Editing an antibody against a Salinivibrio nuclease-domain protein

The starting design is an antibody Fv that sits against loops, strands and a little helix of its target, a PD-(D/E)XK nuclease domain-containing protein from Salinivibrio.

Target sequence: MSRQELVQQVEQTLIGLGFTENKSASVMCYRKNVSYPGLIQGQNSHAHFLVYAPRGTLQINVKFQQTSGTAIEKLAYCADDAETTEFDRYVVVCGGEQLLRNNCAINYLRSRQHRAPKLLPTTIDMLGHYLAPYLDPRAA

Starting design: VH: QVQLKESGPGLVAPSQSLSITCTVSGFSLAGYNIHWVRQPPGKGLEWLGVIRVGSITNYNSALMSRLSINRDNSKSQVFLKLNSLQTDDTAIYYCARRKEGEGLGFGYWGQGTLVTVSA VL: DIQMTQSPASLSASVGETVTITCRASENDGIVLAWYQHKQGKSPQLLVYNIYQLAEGVPSRFSGSGSGTQFSLKINSLQPEDFGSYYCQHSAIYPKTFGGGTKLEIK

In silico complex, binder last:
């Protein structure tokens, strides 16, 4: 599995939940590669997906590392970024053997949720479960 | 109940500095971004800047050299400072906050405070 | 920076009429548009967010629309309380630029 394949799986999950790609901000739409303010003035960050659900607007970022590398080091950035987000949720989809080993990436991100309450770490197989409450105005 | 209230000097001379305090209640300031907006007489709204969680700031580029925004979370206060005032800095100044579930615009506003820059 | 061009600058209408205010963005990137009502002596009030969605308590006679760089606020069956100024705002990235405003006056 590659990072690109994981991003495609996220998109297929959104489509399976009834979202449609649309550059407008219509409810039940999503956009890809969306800019939002970064941590340094004059620089923007980018979300892989911005999702307009009935109960809120969620950004989704994908983090993937199959072997040793720098993706683990970037999890601290995600937590700091999630602390300042103006979206309603900051979803991080973790993939690859290195990030998923012993639930290490998920556990690290969960340890940061007290400072970044909008942060929602997940795996691809649980993404649909975590998104479902946002689909129904009465789901809570 | 979420409330924001601006307090400022009213009248200030040109070339001096303007300081406005936004005092908030009904929420913990530490967890929220606070925006500043002004409206000159007879003109439209102008976004001035934001102080984000962690005291990260972003400013309107036209004002960036003169503007600073700071926060004191323990006092529930955000401060706007604008240096080197000109008469066209006369405006009603507002602080504002996003309302959860209502997008990226500002669902909560203070009452505004008029600042007049005049000799 | 994204600039928001709003038109008309002023508009006269009678109670019961339908009016449309438009807003054009200088770039088609990252646009999440909001609309505000601003009455003299009051704070601005959010009317529409995410281009189409009504803020809490806003009457259904208000509607937002648009795509690309062109956006509109429509007010059906104007009521006496609808007269005042209206602003669009680009809100997704900084600066959160406002349009120049539209003053809606009773005829």
């Amino acid at each position: 599995m590659s990072r690109q394949e994981l991003v495609q799986q996220v998109e297929q999950t959104l489509i399976g939940l009834g979202f449609t790609e649309n550059k407008s901000a219509s409810v039940m739409c999503y956009r890809k590669n969306v800019s939002y303010p970064g941590l340094i003035q004059g620089q923007n960050s980018h979300a892989h997906f911005l999702v307009y659900a009935p109960r809120g607007t969620l950004q989704i970022n994908v983090k993937f590392q199959q072997t040793s590398g720098t993706a683990i080091e970037k999890l601290a950035y995600c937590a700091d970024d999630a602390e300042t987000t103006e979206f309603d949720r900051y979803v991080v989809v973790c993939g690859g053997e290195q990030l998923l080993r012993n639930n290490c990436a998920i556990n690290y991100l969960r340890s940061r949720q007290h400072r970044a309450p909008k942060l929602l770490p997940t795996t691809i197989d649980m993404l649909g479960h975590y998104l479902a409450p946002y689909l129904d105005p009465r789901a809570a | 109940q979420v409330q924001l209230k601006e307090s400022g000097p009213g009248l200030v001379a040109p070339s001096q500095s303007l300081s406005i305090t936004c005092t908030v209640s009904g929420f913990s300031l530490a967890g929220y971004n606070i925006h500043w907006v002004r409206q000159p007489p007879g003109k439209g709204l102008e976004w001035l800047g934001v102080i984000r969680v962690g005291s990260i700031t972003n400013y309107n580029s036209a004002l960036m050299s003169r503007l600073s925004i700071n926060r004191d979370n323990s006092k529930s206060q955000v401060f706007l400072k604008l240096n080197s005032l000109q008469t066209d800095d006369t405006a009603i100044y507002y602080c504002a906050r996003r309302k959860e579930g209502e997008g990226l615009g500002f669902g909560y506003w203070g009452q505004g405070t008029l600042v007049t820059v005049s000799a | 920076d994204i600039q928001m061009t709003q038109s008309p600058a002023s508009l006269s209408a009678s109670v019961g009429e339908t009016v449309t205010i438009t807003c054009r963005a200088s770039e088609n990137d990252g646009i999440v548009l909001a609309w505000y009502q601003h009455k003299q002596g009051k704070s601005p009030q959010l009317l529409v967010y995410n281009i189409y969605q009504l803020a809490e308590g806003v009457p259904s006679r208000f509607s937002g629309s648009g795509s690309g760089t062109q956006f509109s606020l429509k007010i059906n069956s104007l009521q006496p309380e609808d007269f005042g100024s209206y602003y669009c705002q680009h809100s997704a990235i900084y600066p959160k630029t406002f349009g120049g405003g539209t003053k809606l006056e009773i005829k």

Numbering is sequential along each chain. Target Glu86 is surrounded by heavy-chain His35, Arg98 and Leu104 and light-chain Tyr94 and Lys96. Light-chain Ile93 lies along target Ser35 to Pro37, while the heavy chain's CDR-H2 reaches target Gln41 and Thr84. Nothing here is measured: the structures are predictions, and a computational model judges each change in binding from them.

Problem: What does light-chain p.Val32Ile + p.Tyr52Asn, in CDR-L1 and CDR-L2, do?

Solution: This candidate is more likely to bind, by the model, and becomes the current lead. Ile32 brushes target Arg31, Leu50 and Tyr52, where valine brushes only the last. Light-chain position 52 trades packing against target Ser24 for faint contact with Ala25 and Ser26. Neither edit can be credited alone.

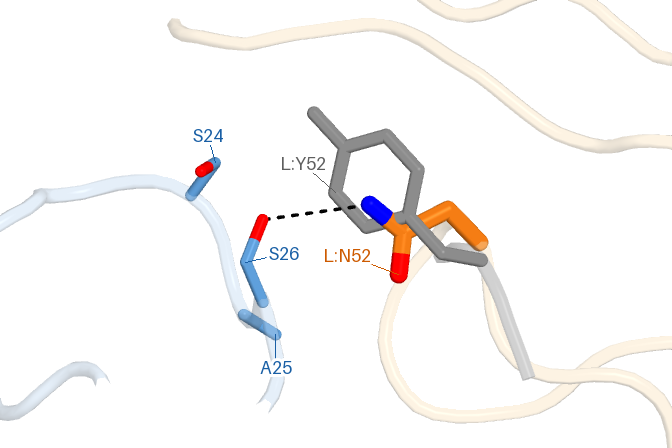
Light-chain p.Tyr52Asn beside target Ser24, Ala25 and Ser26, with the old side chain gray, the new orange and target residues blue. Throughout, dashed lines are the polar contacts of just the one model drawn; the text counts only contacts that most of the models share.

Problem: How does light-chain p.Ala92Val + p.Ile93Asp, in CDR-L3, fare?

Solution: The model finds binding less likely, so both are dropped. Val92, like alanine, only grazes target Ser35 to Pro37. Asp93 exchanges packing against target Ser35, Tyr36 and Asn44 for a hydrogen bond to Asn44, possibly a poor trade, though its effect is not isolated.

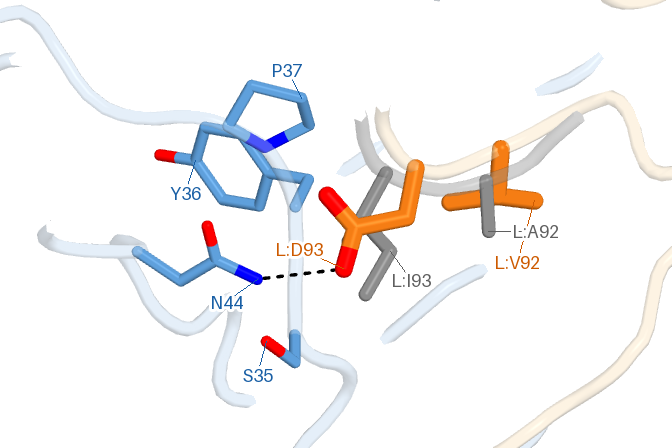
Light-chain p.Ala92Val + p.Ile93Asp with target Ser35, Tyr36, Pro37 and Asn44.

Problem: What about heavy-chain p.Asn58Asp, in CDR-H2?

Solution: It is less likely to bind, by the model, and Asn58 stays. Asparagine skims target Gln41; aspartate packs against it and hydrogen-bonds to the target Gly42 backbone. These added contacts do not explain the decline.

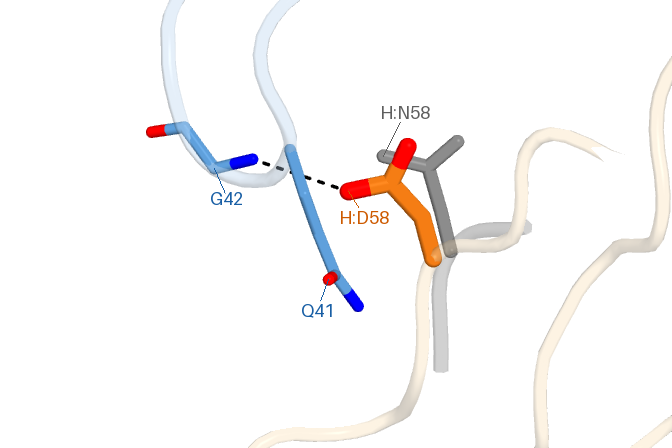
Heavy-chain p.Asn58Asp near target Gln41 and Gly42.

Problem: What follows from light-chain p.Ile51Val, in CDR-L2?

Solution: Predicted binding is about as likely, and the current lead stands. Both side chains rest against target Ala25, so the extra carbon appears dispensable.

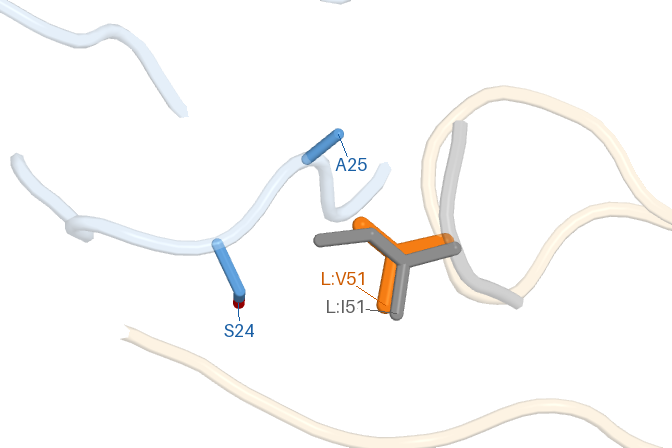
Light-chain p.Ile51Val beside target Ser24 and Ala25.

Problem: What does heavy-chain p.Tyr59Arg + light-chain p.Tyr49Ser, in CDR-H2 and the framework respectively, do?

Solution: The model sees little difference, and neither is kept. Before and after, position 59 only grazes target Gln41, and position 49 has no steady target contact.

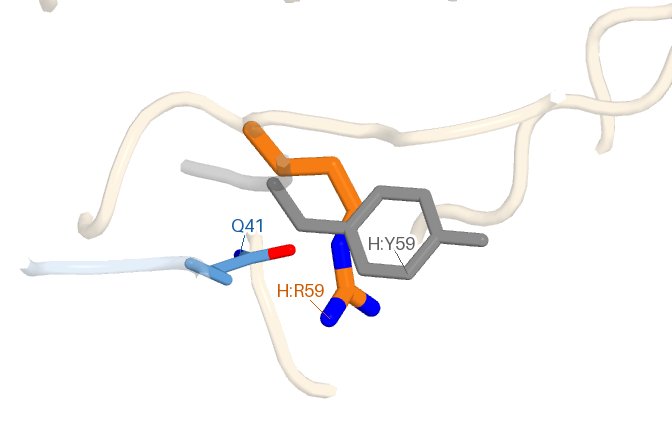
Heavy-chain p.Tyr59Arg near target Gln41.

Problem: How does light-chain p.Ala92Ile, in CDR-L3, fare?

Solution: Binding becomes more likely, by the model, and the edit joins the current lead. Isoleucine packs against target Tyr36, which alanine hardly reaches, suggesting that a longer hydrophobic side chain suits this aromatic neighbor. Light-chain Ile32 and Gln53 also settle against target Tyr52 and Val27, respectively.

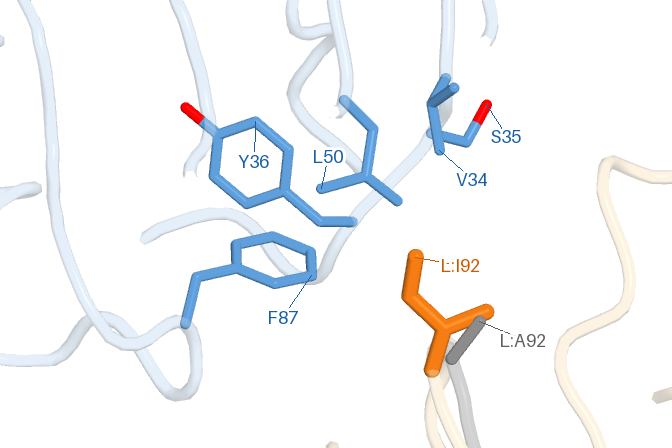
Light-chain p.Ala92Ile with target Ser35, Tyr36 and Phe87.

Problem: What about heavy-chain p.Val53Phe, in CDR-H2?

Solution: The model makes this candidate far less likely to bind, so valine stays. Valine fits against helical target residues Glu83 and Thr84, while phenylalanine keeps only Glu83. The ring may be too bulky here.

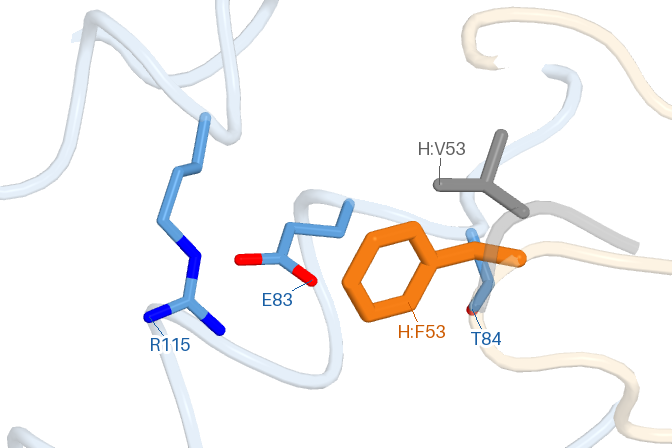
Heavy-chain p.Val53Phe near target Glu83, Thr84 and Arg115.

Problem: What follows from heavy-chain p.Ile56Tyr, in CDR-H2?

Solution: The predicted chance of binding holds steady, and isoleucine remains. Tyrosine firms up loose contacts with target Leu39 and Thr84, but light-chain Gln53 loses its packing against target Val27.

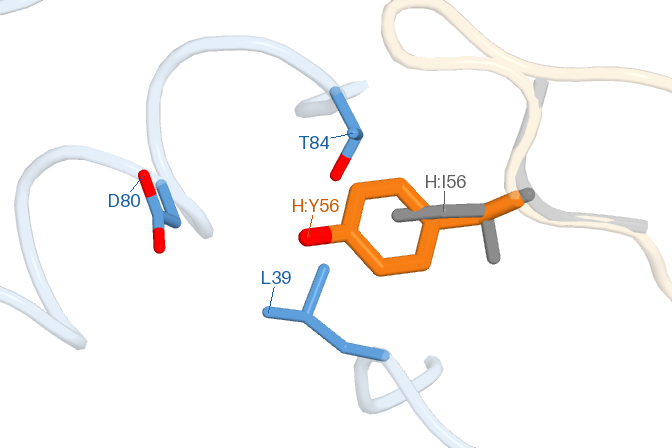
Heavy-chain p.Ile56Tyr with target Leu39, Asp80 and Thr84.

Problem: What does heavy-chain p.Gly101Tyr, in CDR-H3, do?

Solution: By the model, it is more likely to bind, and it becomes the current lead. Glycine's backbone hydrogen-bonds to target Asp88 and Arg138. Tyrosine keeps the Asp88 bond, adds one to target Arg55 and lies against Arg55, Gly56 and Asp88. Its ring probably helps by covering surface that glycine cannot.

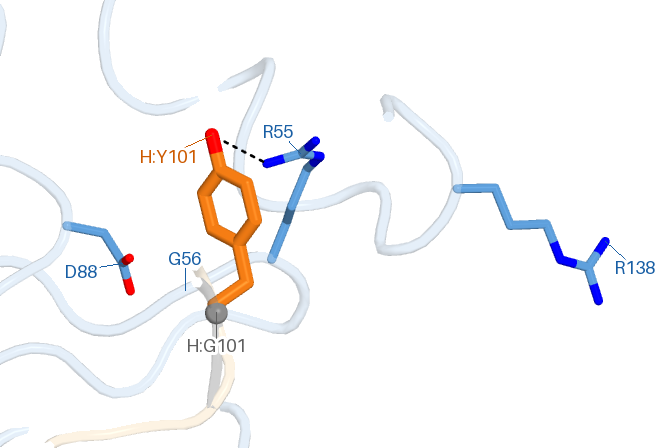
Heavy-chain p.Gly101Tyr among target Arg55, Gly56, Asp88 and Arg138.

Problem: How does light-chain p.Ile51Gln, in CDR-L2, fare?

Solution: It is about equally likely to bind, by the model, and is not kept. A hydrogen bond to the target Ala25 backbone replaces packing against Ser24 and Ala25, apparently an even exchange.

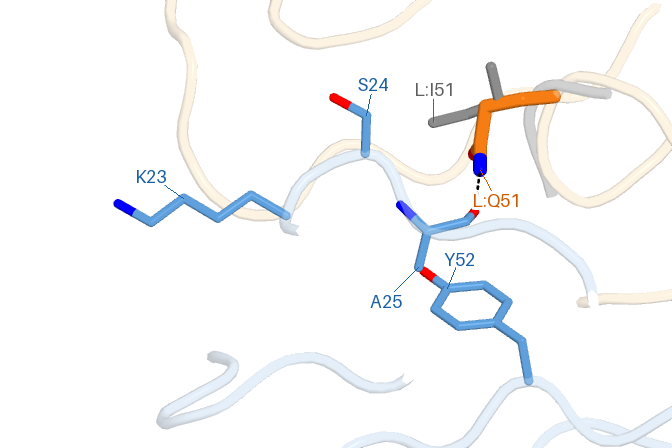
Light-chain p.Ile51Gln near target Lys23, Ser24 and Ala25.

Problem: What about heavy-chain p.Asn58Gln + light-chain p.Ile92Tyr, in CDR-H2 and CDR-L3?

Solution: Modelled binding is far less likely, and both are discarded. Gln58 tightens contact with target Gln41. Tyr92 leaves target Tyr36 for Ser35 and Phe87, hydrogen-bonding to the Ser35 backbone. Heavy-chain Arg52 loses packing against target Thr84, as does light-chain Ile93 against target Ser35. The larger side chains may displace their neighbors, but neither can be blamed alone.

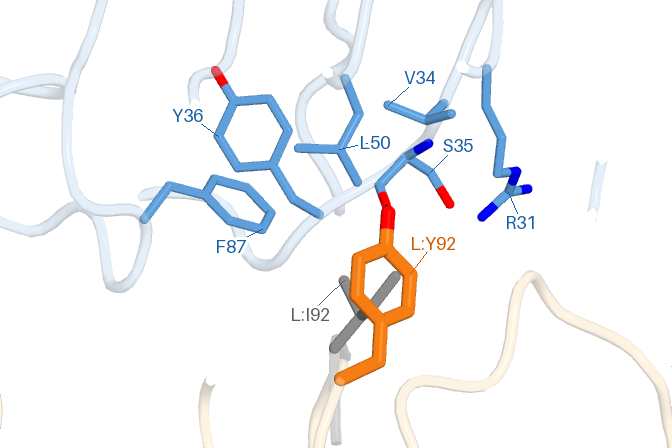
Light-chain p.Ile92Tyr with target Ser35, Tyr36 and Phe87.

Problem: What follows from heavy-chain p.Ile56Tyr + light-chain p.Gly30Ala, in CDR-H2 and CDR-L1?

Solution: The model rates binding about as likely, leaving the current lead in place. Tyr56 again closes on target Leu39 and Thr84, and Ala30 meets target Val34 where glycine brushes Arg31. The extra packing brings no evident benefit.

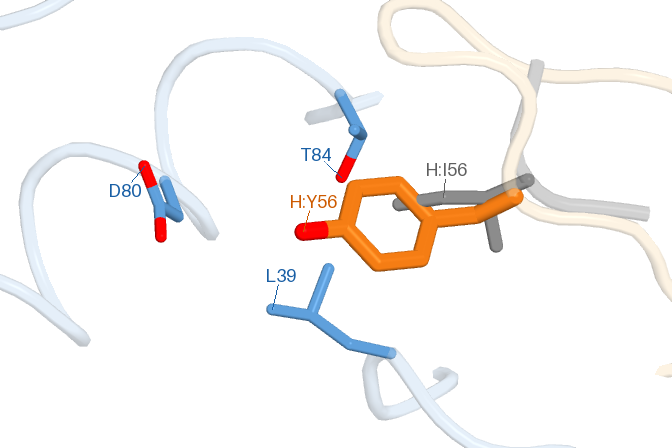
Heavy-chain p.Ile56Tyr beside target Leu39, Asp80 and Thr84.

Problem: What does heavy-chain p.Arg98Asn, in CDR-H3, do?

Solution: This candidate is far less likely to bind, by the model, so arginine stays. Although near the like charge of target Lys118, arginine forms a salt bridge with target Asp88 and hydrogen-bonds to the Glu86 backbone. Losing these links plausibly explains the drop, but the variant cannot be placed reliably, so its contacts are unknown.

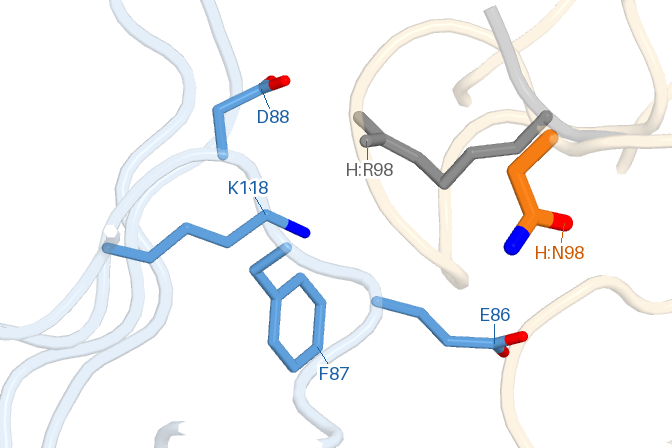
Heavy-chain p.Arg98Asn, laid onto the earlier design's pose, with target Glu86, Phe87, Asp88 and Lys118.

Problem: How does light-chain p.Ile93Arg, in CDR-L3, fare?

Solution: The computed likelihood of binding hardly moves, and isoleucine is retained. Packing against target Ser35 and Tyr36 gives way to glancing contact with Ser35, Pro37 and Asn44. That packing thus seems dispensable, and the earlier Asp93 candidate may instead suffer from negative charge or its companion edit.

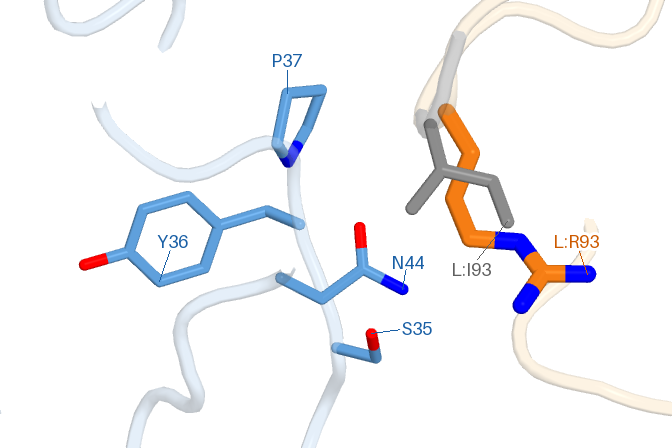
Light-chain p.Ile93Arg near target Ser35, Tyr36, Pro37 and Asn44.

Problem: What about heavy-chain p.Tyr101Trp, in CDR-H3?

Solution: Binding is similarly likely, by the model, and tyrosine stays. Tryptophan preserves the packing and backbone bond, loses the hydrogen bond to target Arg55 and reaches target Tyr134. Either ring appears to serve.

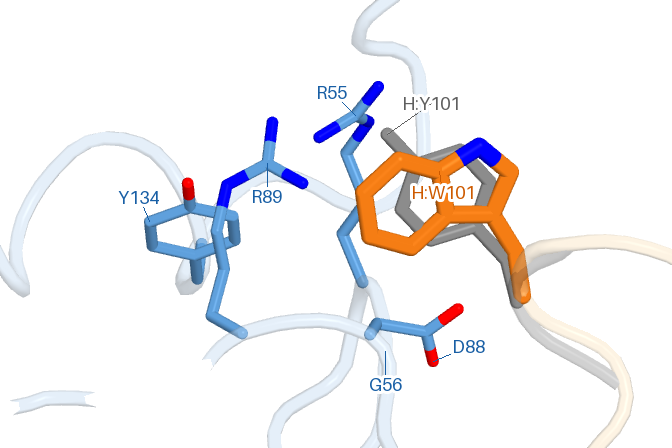
Heavy-chain p.Tyr101Trp among target Arg55, Gly56, Asp88 and Tyr134.

The best design overall carries light-chain p.Val32Ile + p.Tyr52Asn + p.Ala92Ile and heavy-chain p.Gly101Tyr. By the model, it is far more likely to bind than the start, and its interface is confidently predicted.

Final design: VH: QVQLKESGPGLVAPSQSLSITCTVSGFSLAGYNIHWVRQPPGKGLEWLGVIRVGSITNYNSALMSRLSINRDNSKSQVFLKLNSLQTDDTAIYYCARRKEYEGLGFGYWGQGTLVTVSA VL: DIQMTQSPASLSASVGETVTITCRASENDGIILAWYQHKQGKSPQLLVYNINQLAEGVPSRFSGSGSGTQFSLKINSLQPEDFGSYYCQHSIIYPKTFGGGTKLEIK

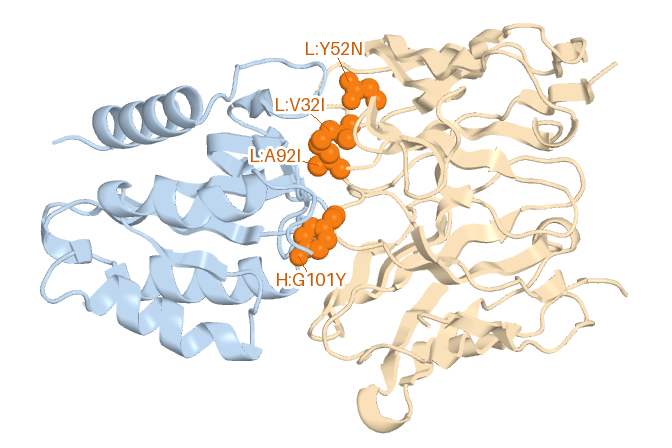
The whole final complex, with the target pale blue, the binder pale orange and side chains differing from the start as orange spheres.

The predictions favor hydrogen-bond donors and positive charges around target Glu86 and Asp88: heavy-chain Asn33, His35 and Arg98, with light-chain Tyr94 and Lys96. Of these, only Arg98 is tested by an edit. Around this core they favor an aromatic ring at heavy-chain 101, compact valine at heavy-chain 53, isoleucine at light-chain 92 against target Tyr36, and light-chain Ile32 together with Asn52. Heavy-chain 56 and light-chain 51 tolerate the alternatives tried.

The predictions argue against asparagine at heavy-chain 98, phenylalanine at heavy-chain 53 and aspartate at heavy-chain 58. They also disfavor pairing light-chain Val92 with Asp93, or heavy-chain Gln58 with light-chain Tyr92.